Student: A lone tryptophan sits among the leucines and methionine of this site on a HalX domain-containing protein from Halobacteriales, the target of a 93-residue minibinder.

The target sequence is: MPGDDTEQPTVLVVDDEEKLADMYTLWLRSEYDVRTVYDGESALAELDGVDVVLLDRRMPGCSGDGVMDRLDRRDEDPAVVVVTAVDPDFDILDLSFDDYVCKPIQADELVAVIEQQLTAREHGDELRRYLQLATKRTLLELEHGPGVLDATAELRALRDELEQLEAELRRTLDDFDAVREAYQQVNRAPGRTRW

The starting binder is: SLAIHRNNLDQLQAAKSYFEEATTDQHFANLREMVKSFREEQPGLSEETKRLADELLVAVAKPVRNRPEIRKLFDQLIALAKVAVAAAERASH

The two are predicted to dock like this:
């Protein structure tokens, strides 16, 4: 059974800001087996056995977007949580991430997003897909306002898929409302809502 | 208790190290969240440590940052954390 309580999950921290990556590592090392790398090529070399990747988008050489693109072509299937100072825009529709949080992030929020991904891993592909799309909706609505998902056929398709997944998960996952509420408690764009 | 105080010292030293290289507004936003996480989430903080951490949060949030002031506050916090580690080491004997 995945999630045996004798095994710590493995988290890979990827950020070219070495001292920031090291701080994240200090925050996480008591609960997780943490690997830390400072560029995208090193990240690709360290994926074996990784459950969650914390990935910056803006890095010299192989960017986080480049890492995500290469992950789509591989058999490894870690959860990808983007943690970055790059403001999200419509380009995120083309990116393959499970969650996206804008820097700065608090230690308890970083732990919370990791735990959400570990929970999704236990419940299957429908919950994972729901959370991916819910994140894209949240970020686009914060950037462009409510109603943005009505603007184009592509965006309406995202909205419609979210609604279908939500209806299905309500029927099949007893604690879906608790999972959704916990997801919603994380402030994914703190620089836009906290200043 | 010794592990708690050592972790608190490690976090303060890492945050100061990050501060010494910080130059942009984004760097200081990240630094503020490091200090805030320390102040709000770490156990075992004395009242003086809490007050100094609150002063540090104010100092790092200013539009024009006084780097000597920030460094002094970090040094005071680190000194308090080192005293707490030393006291916990004696108590564990």
């Amino acid at each position: 059974m995945p999630g045996d309580d004798t095994e710590q999950p493995t988290v890979l921290v990827v950020d070219d800001e070495e001292k920031l990556a090291d701080m994240y590592t200090l925050w996480l090392r008591s609960e997780y087996d943490v690997r830390t790398v400072y560029d995208g090529e090193s990240a690709l070399a360290e994926l074996d056995g990784v459950d969650v990747v914390l990935l910056d988008r803006r890095m010299p050489g192989c960017s986080g977007d480049g890492v995500m693109d290469r992950l789509d072509r591989r058999d490894e299937d870690p959860a990808v949580v983007v943690v970055t100072a790059v403001d999200p825009d419509f380009d995120i529709l083309d990116l393959s991430f499970d969650d996206y949080v804008c820097k700065p992030i608090q230690a308890d929020e970083l732990v919370a997003v990791i735990e959400q991904q570990l929970t999704a891993r236990e419940h299957g592909d429908e919950l994972r897909r729901y959370l991916q799309l819910a994140t894209k909706r949240t970020l686009l609505e914060l950037e462009h306002g409510p109603g943005v998902l009505d603007a184009t056929a592509e965006l309406r398709a995202l909205r419609d898929e979210l609604e279908q997944l939500e209806a299905e998960l309500r029927r099949t996952l007893d604690d879906f409302d608790a999972v959704r509420e916990a997801y919603q408690q994380v402030n994914r764009a703190p620089g836009r809502t906290r200043w | 208790s010794l592990a708690i105080h050592r972790n608190n010292l490690d976090q303060l030293q890492a945050a100061k190290s990050y501060f010494e290289e910080a130059t942009t507004d984004q760097h200081f936003a990240n630094l503020r969240e490091m200090v805030k996480s320390f102040r709000e989430e770490q156990p075992g903080l004395s009242e003086e440590t809490k007050r100094l951490a609150d002063e540090l949060l104010v100092a790092v949030a200013k539009p024009v940052r006084n780097r000597p002031e920030i460094r002094k506050l970090f040094d005071q916090l680190i000194a308090l954390a080192k005293v707490a580690v030393a006291a916990a080491e004696r108590a564990s004997h």

How do they meet?

Tutor: Every structure and effect on binding here comes from computation, with nothing measured. That tryptophan, W27, forms a hydrophobic patch with the target's L20, M23 and L26, bordered by its charged E17, K19 and R29 and a loop from K103 to Q106. The binder lays its first two helices across this surface.

Student: Take the starting binder as the parent sequence. True or false: the Q26E, S37T mutant is predicted to bind less tightly.

Tutor: True, it is predicted to bind far less tightly, so the parent stays. On binder helix 2, Q26 originally rests against target A85, while S37 touches target W27 and hydrogen-bonds to the backbone of target A107. The mutant has no reliable pose, so the cause could be the new charge, the branched threonine or both.

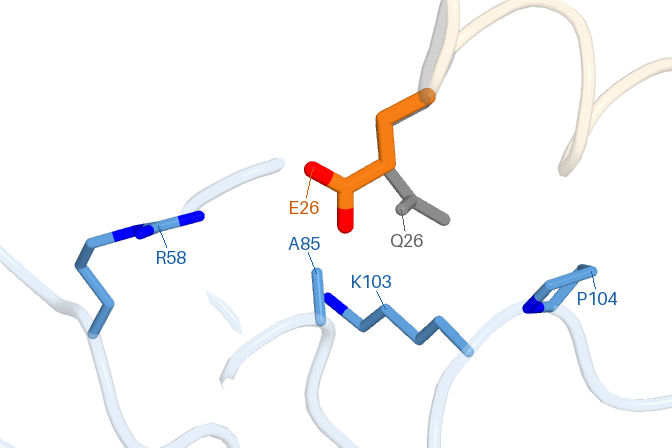
Q26E is laid onto the parent's pose near target R58, A85, K103 and P104, with the old side chain gray, the new one orange and target residues blue. Here and below, any dashes link polar atoms that lie close in one sampled model; a bond that most other predictions lack is treated as absent in the text.

Student: What is the net effect of Q11A with M34Q?

Tutor: A large predicted loss in binding, and neither is kept. Binder Q11, on helix 1, only grazes the patch, but M34, on helix 2, lies against target L20 and M23. This mutant cannot be placed with confidence. A polar amide may suit those greasy neighbours poorly, though the two mutations are not separated.

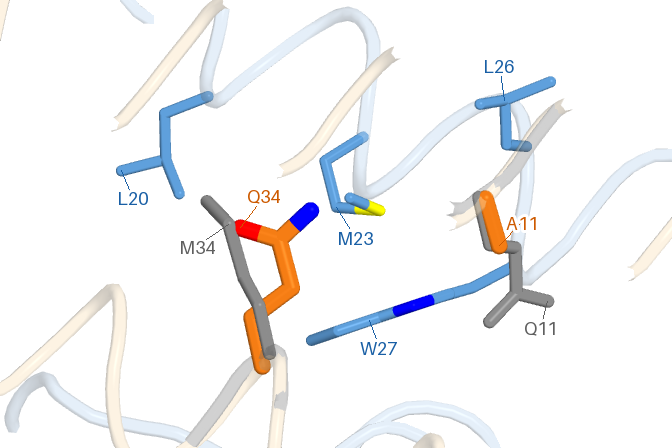
M34Q and Q11A are laid onto the parent's pose beside target L20, M23, L26 and W27.

Student: Is the E21D mutant expected to bind less well than the parent?

Tutor: No, much better binding is predicted, and this becomes the parent sequence. Either acid on helix 1 lies against target K19 and forms a salt bridge with it. With aspartate, the backbone of binder S17 gains a hydrogen bond to that lysine, while binder H27 loses one to target E17. The shorter side chain may draw the lysine closer to the helix.

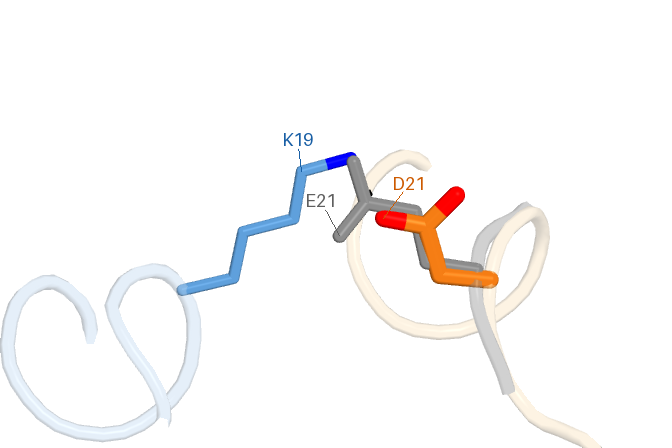
E21D is shown with target K19.

Student: Describe how the Q11L mutant binds compared with this parent.

Tutor: It is predicted to bind more tightly, so Q11L is carried forward too. Where glutamine only brushes target M23, L26 and W27, leucine settles against L26. A nonpolar side chain probably matches this hydrophobic surface better.

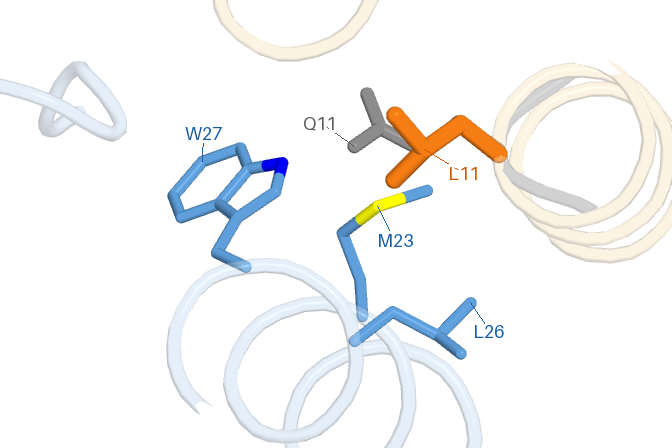
Q11L is shown with target M23, L26 and W27.

Student: Is A59E harmful or helpful to the complex?

Tutor: Neither; it is modelled as roughly neutral and is not kept. The position lies on binder helix 3, where neither residue makes lasting contact with the target. Binder S37 loses its contact with target W27, at no evident cost.

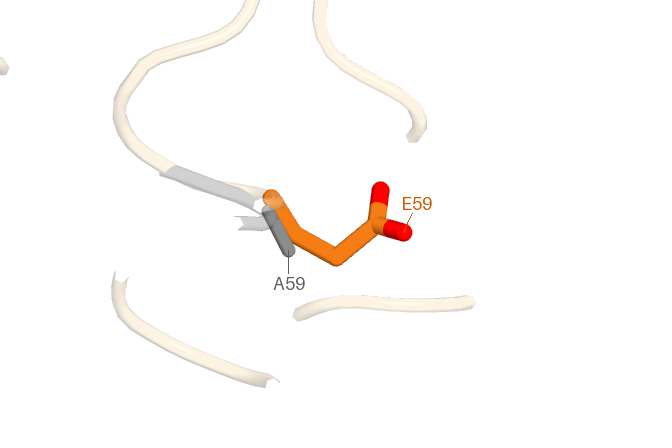
A59E is shown with no target residue close enough to draw.

Student: True or false: H27Q is predicted to weaken binding.

Tutor: False; predicted binding is roughly equal, and the parent stands. Histidine on helix 2 scarcely reaches target E17, whereas glutamine hydrogen-bonds to it. Binder S37 again slips off target W27. An extra hydrogen bond need not pay, perhaps because water already satisfies such polar groups.

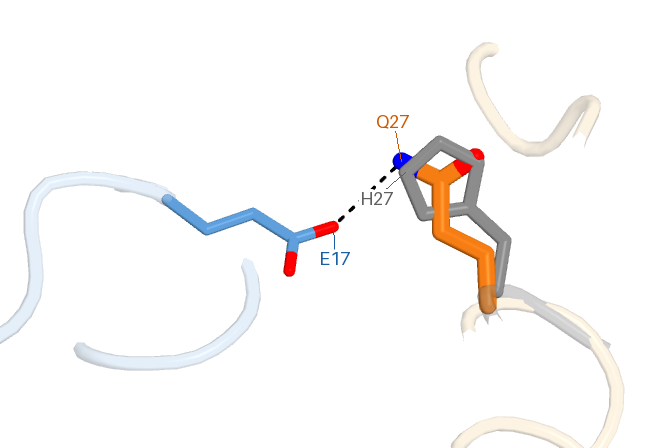
H27Q is shown with target E17.

Student: What is the net effect of D21S with A29Y?

Tutor: No net effect is predicted, so neither is retained. Serine gives up the salt bridge to target K19, and binder S17 stops packing against that lysine. On helix 2, tyrosine keeps alanine's contact with target P104 and also reaches target W195. A gain may offset a loss, but neither mutation appears alone.

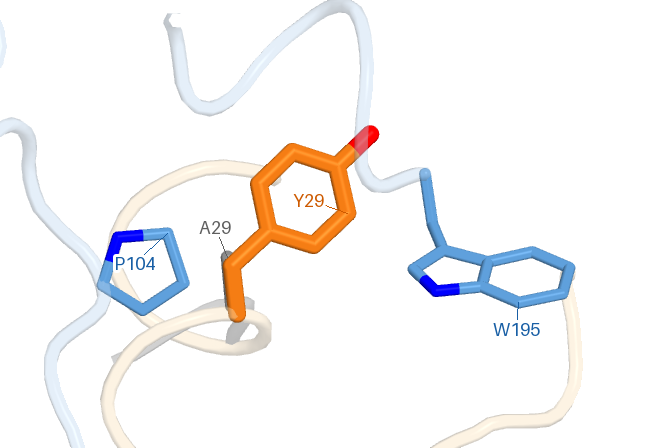
A29Y is shown with target P104 and W195.

Student: Would the N30Q mutant be expected to bind less well?

Tutor: No, comparable binding is expected, and the parent remains. The longer amide on helix 2 still touches target L20, and adds contact with target P104 and a hydrogen bond to the backbone of target I105. Other contacts shift both ways: binder M34 gains target W27, for instance, while binder Y18 loses target E17. These changes may cancel.

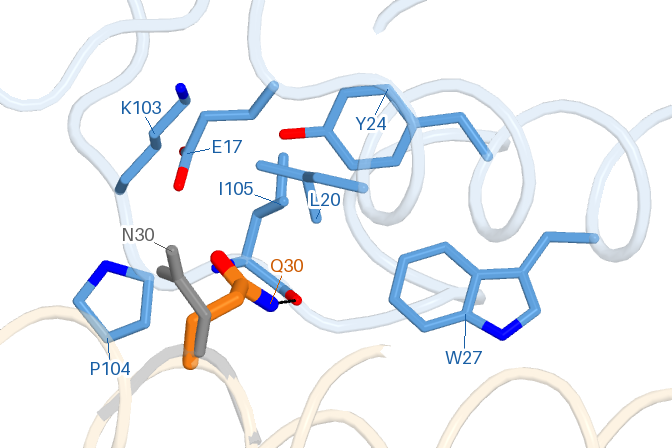
N30Q is shown amid target E17, L20, Y24, W27, K103, P104 and I105.

Student: How does the L11V, Q26Y mutant compare with the parent sequence?

Tutor: It is computed to bind about as well and is set aside. Valine touches target M23 instead of L26. Tyrosine keeps the contact with target A85 and adds packing and hydrogen bonds with target E17 and K103. However, binder Y18 lets go of E17, so one tyrosine may simply be taking over from another.

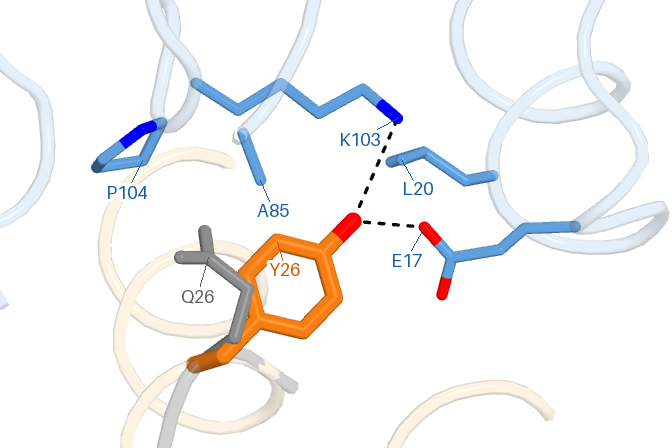
Q26Y is shown with target E17, L20, A85, K103 and P104.

Student: Is S17Q with D21G harmful or helpful?

Tutor: Very harmful in the prediction, so the parent stays. Both sit on helix 1 by target K19. Glutamine still touches the lysine but loses both of serine's hydrogen bonds, and glycine loses the salt bridge. Stripping the lysine of these partners probably matters, and glycine may also loosen the helix, though the blame cannot be divided.

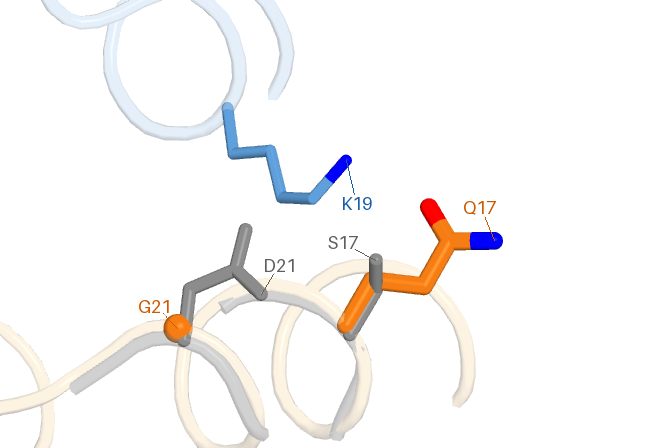
S17Q and D21G are shown with target K19.

Student: True or false: the D10Y mutant is predicted to bind less tightly than the parent.

Tutor: True, by a wide predicted margin, and it is dropped. Binder D10, on helix 1, leans on target L26 and forms a salt bridge with target R29. Tyrosine hardly touches either. Its uncharged ring apparently cannot replace a compact acid beside the arginine.

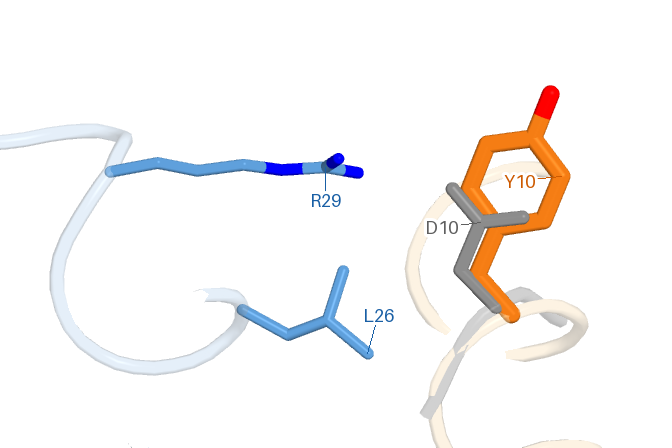
D10Y is shown with target L26 and R29.

Student: What net effect does E41H have?

Tutor: Essentially none on modelled binding, so E41 stays. This helix 2 glutamate touches target A107 and D108 and hydrogen-bonds to the latter's backbone, despite their like charges. Histidine keeps only the contact with D108. Relief from repulsion may balance the lost bond.

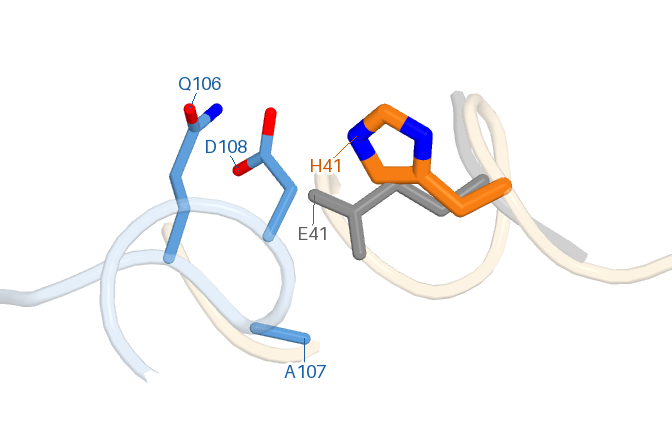
E41H is shown with target Q106, A107 and D108.

Student: Is poorer binding expected with D21Y?

Tutor: Yes, far weaker binding is predicted, and aspartate is retained. The parent pairs that acid with target K19, whereas the mutant yields no trustworthy pose. Lost charge may not be the whole explanation, since serine is tolerated here alongside A29Y. Tyrosine's bulk plausibly adds to the trouble.

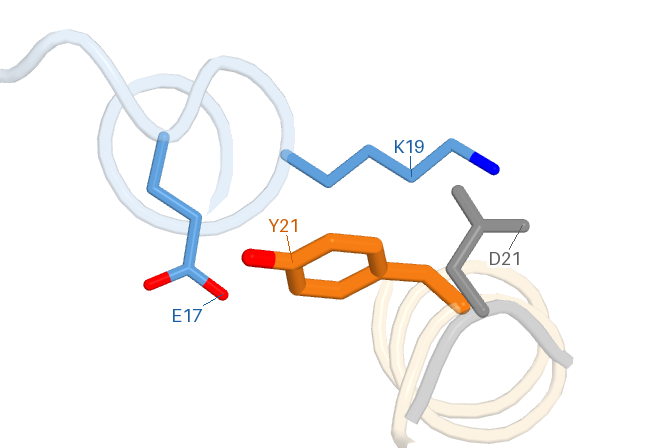
D21Y is laid onto the parent's pose near target E17 and K19.

Student: Describe how the E33A, K36T mutant binds.

Tutor: More tightly, by prediction, and it becomes the parent sequence. On helix 2, glutamate rests against target P104 and I105, whereas alanine only skims that loop. Threonine touches target Q106, as lysine does. These contacts do not explain the gain, and neither mutation can take the credit alone.

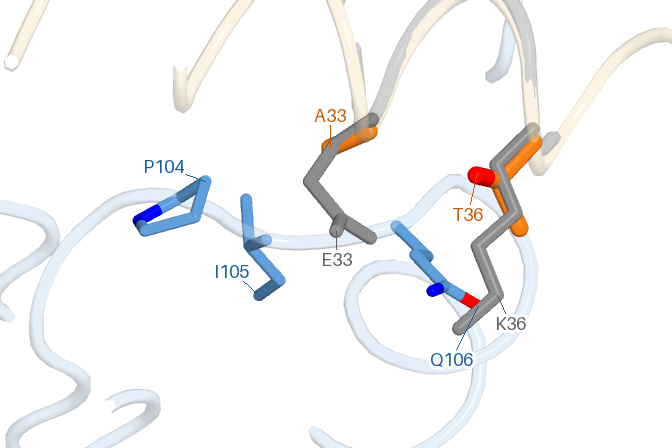
E33A and K36T are shown with target P104, I105 and Q106.

Student: Is S37I harmful or helpful to that complex?

Tutor: It is predicted to be very harmful and is not kept. Isoleucine touches target W27 and Q106 but lacks serine's hydrogen bond to the backbone of target A107. Binder E41 also loses its hold on target A107 and D108. A bulky, branched side chain may push this end of helix 2 away.

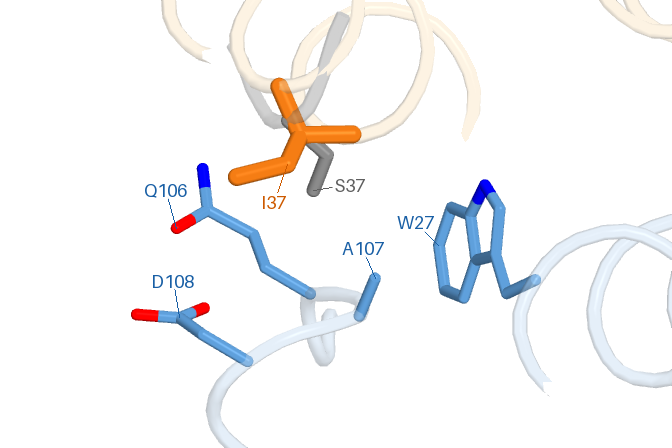
S37I is shown with target W27, Q106, A107 and D108.

Student: Which design ranks best overall?

Tutor: The one carrying Q11L, E21D, E33A and K36T, which has a confidently modelled interface and far better predicted binding than the start.

Its sequence is: SLAIHRNNLDLLQAAKSYFEDATTDQHFANLRAMVTSFREEQPGLSEETKRLADELLVAVAKPVRNRPEIRKLFDQLIALAKVAVAAAERASH

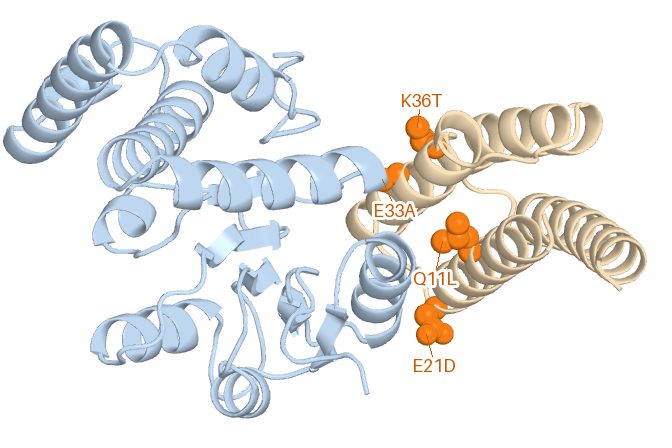
The whole final complex is shown with the target pale blue, the binder pale orange and side chains that differ from the start as orange spheres.

Student: What does this target want from a binder?

Tutor: On binder helix 1, the predictions favor short acids at positions 10 and 21, facing target R29 and K19, with leucine at 11 against target L26. Binder S17 adds hydrogen bonds to the lysine, and binder Y18 covers target E17, K19 and L20, although neither is varied alone.

On helix 2, they favor a small hydrogen-bonding serine at 37, beside target W27 and A107, probably a hydrophobic residue at 34, and alanine at 33 together with threonine at 36. Binder positions 27, 30, 41 and 59 tolerate the replacements tried, without benefit.

The predictions argue against bulky residues at binder positions 10, 21 and 37, against leaving target K19 without polar partners, and against assuming that more contacts mean tighter binding.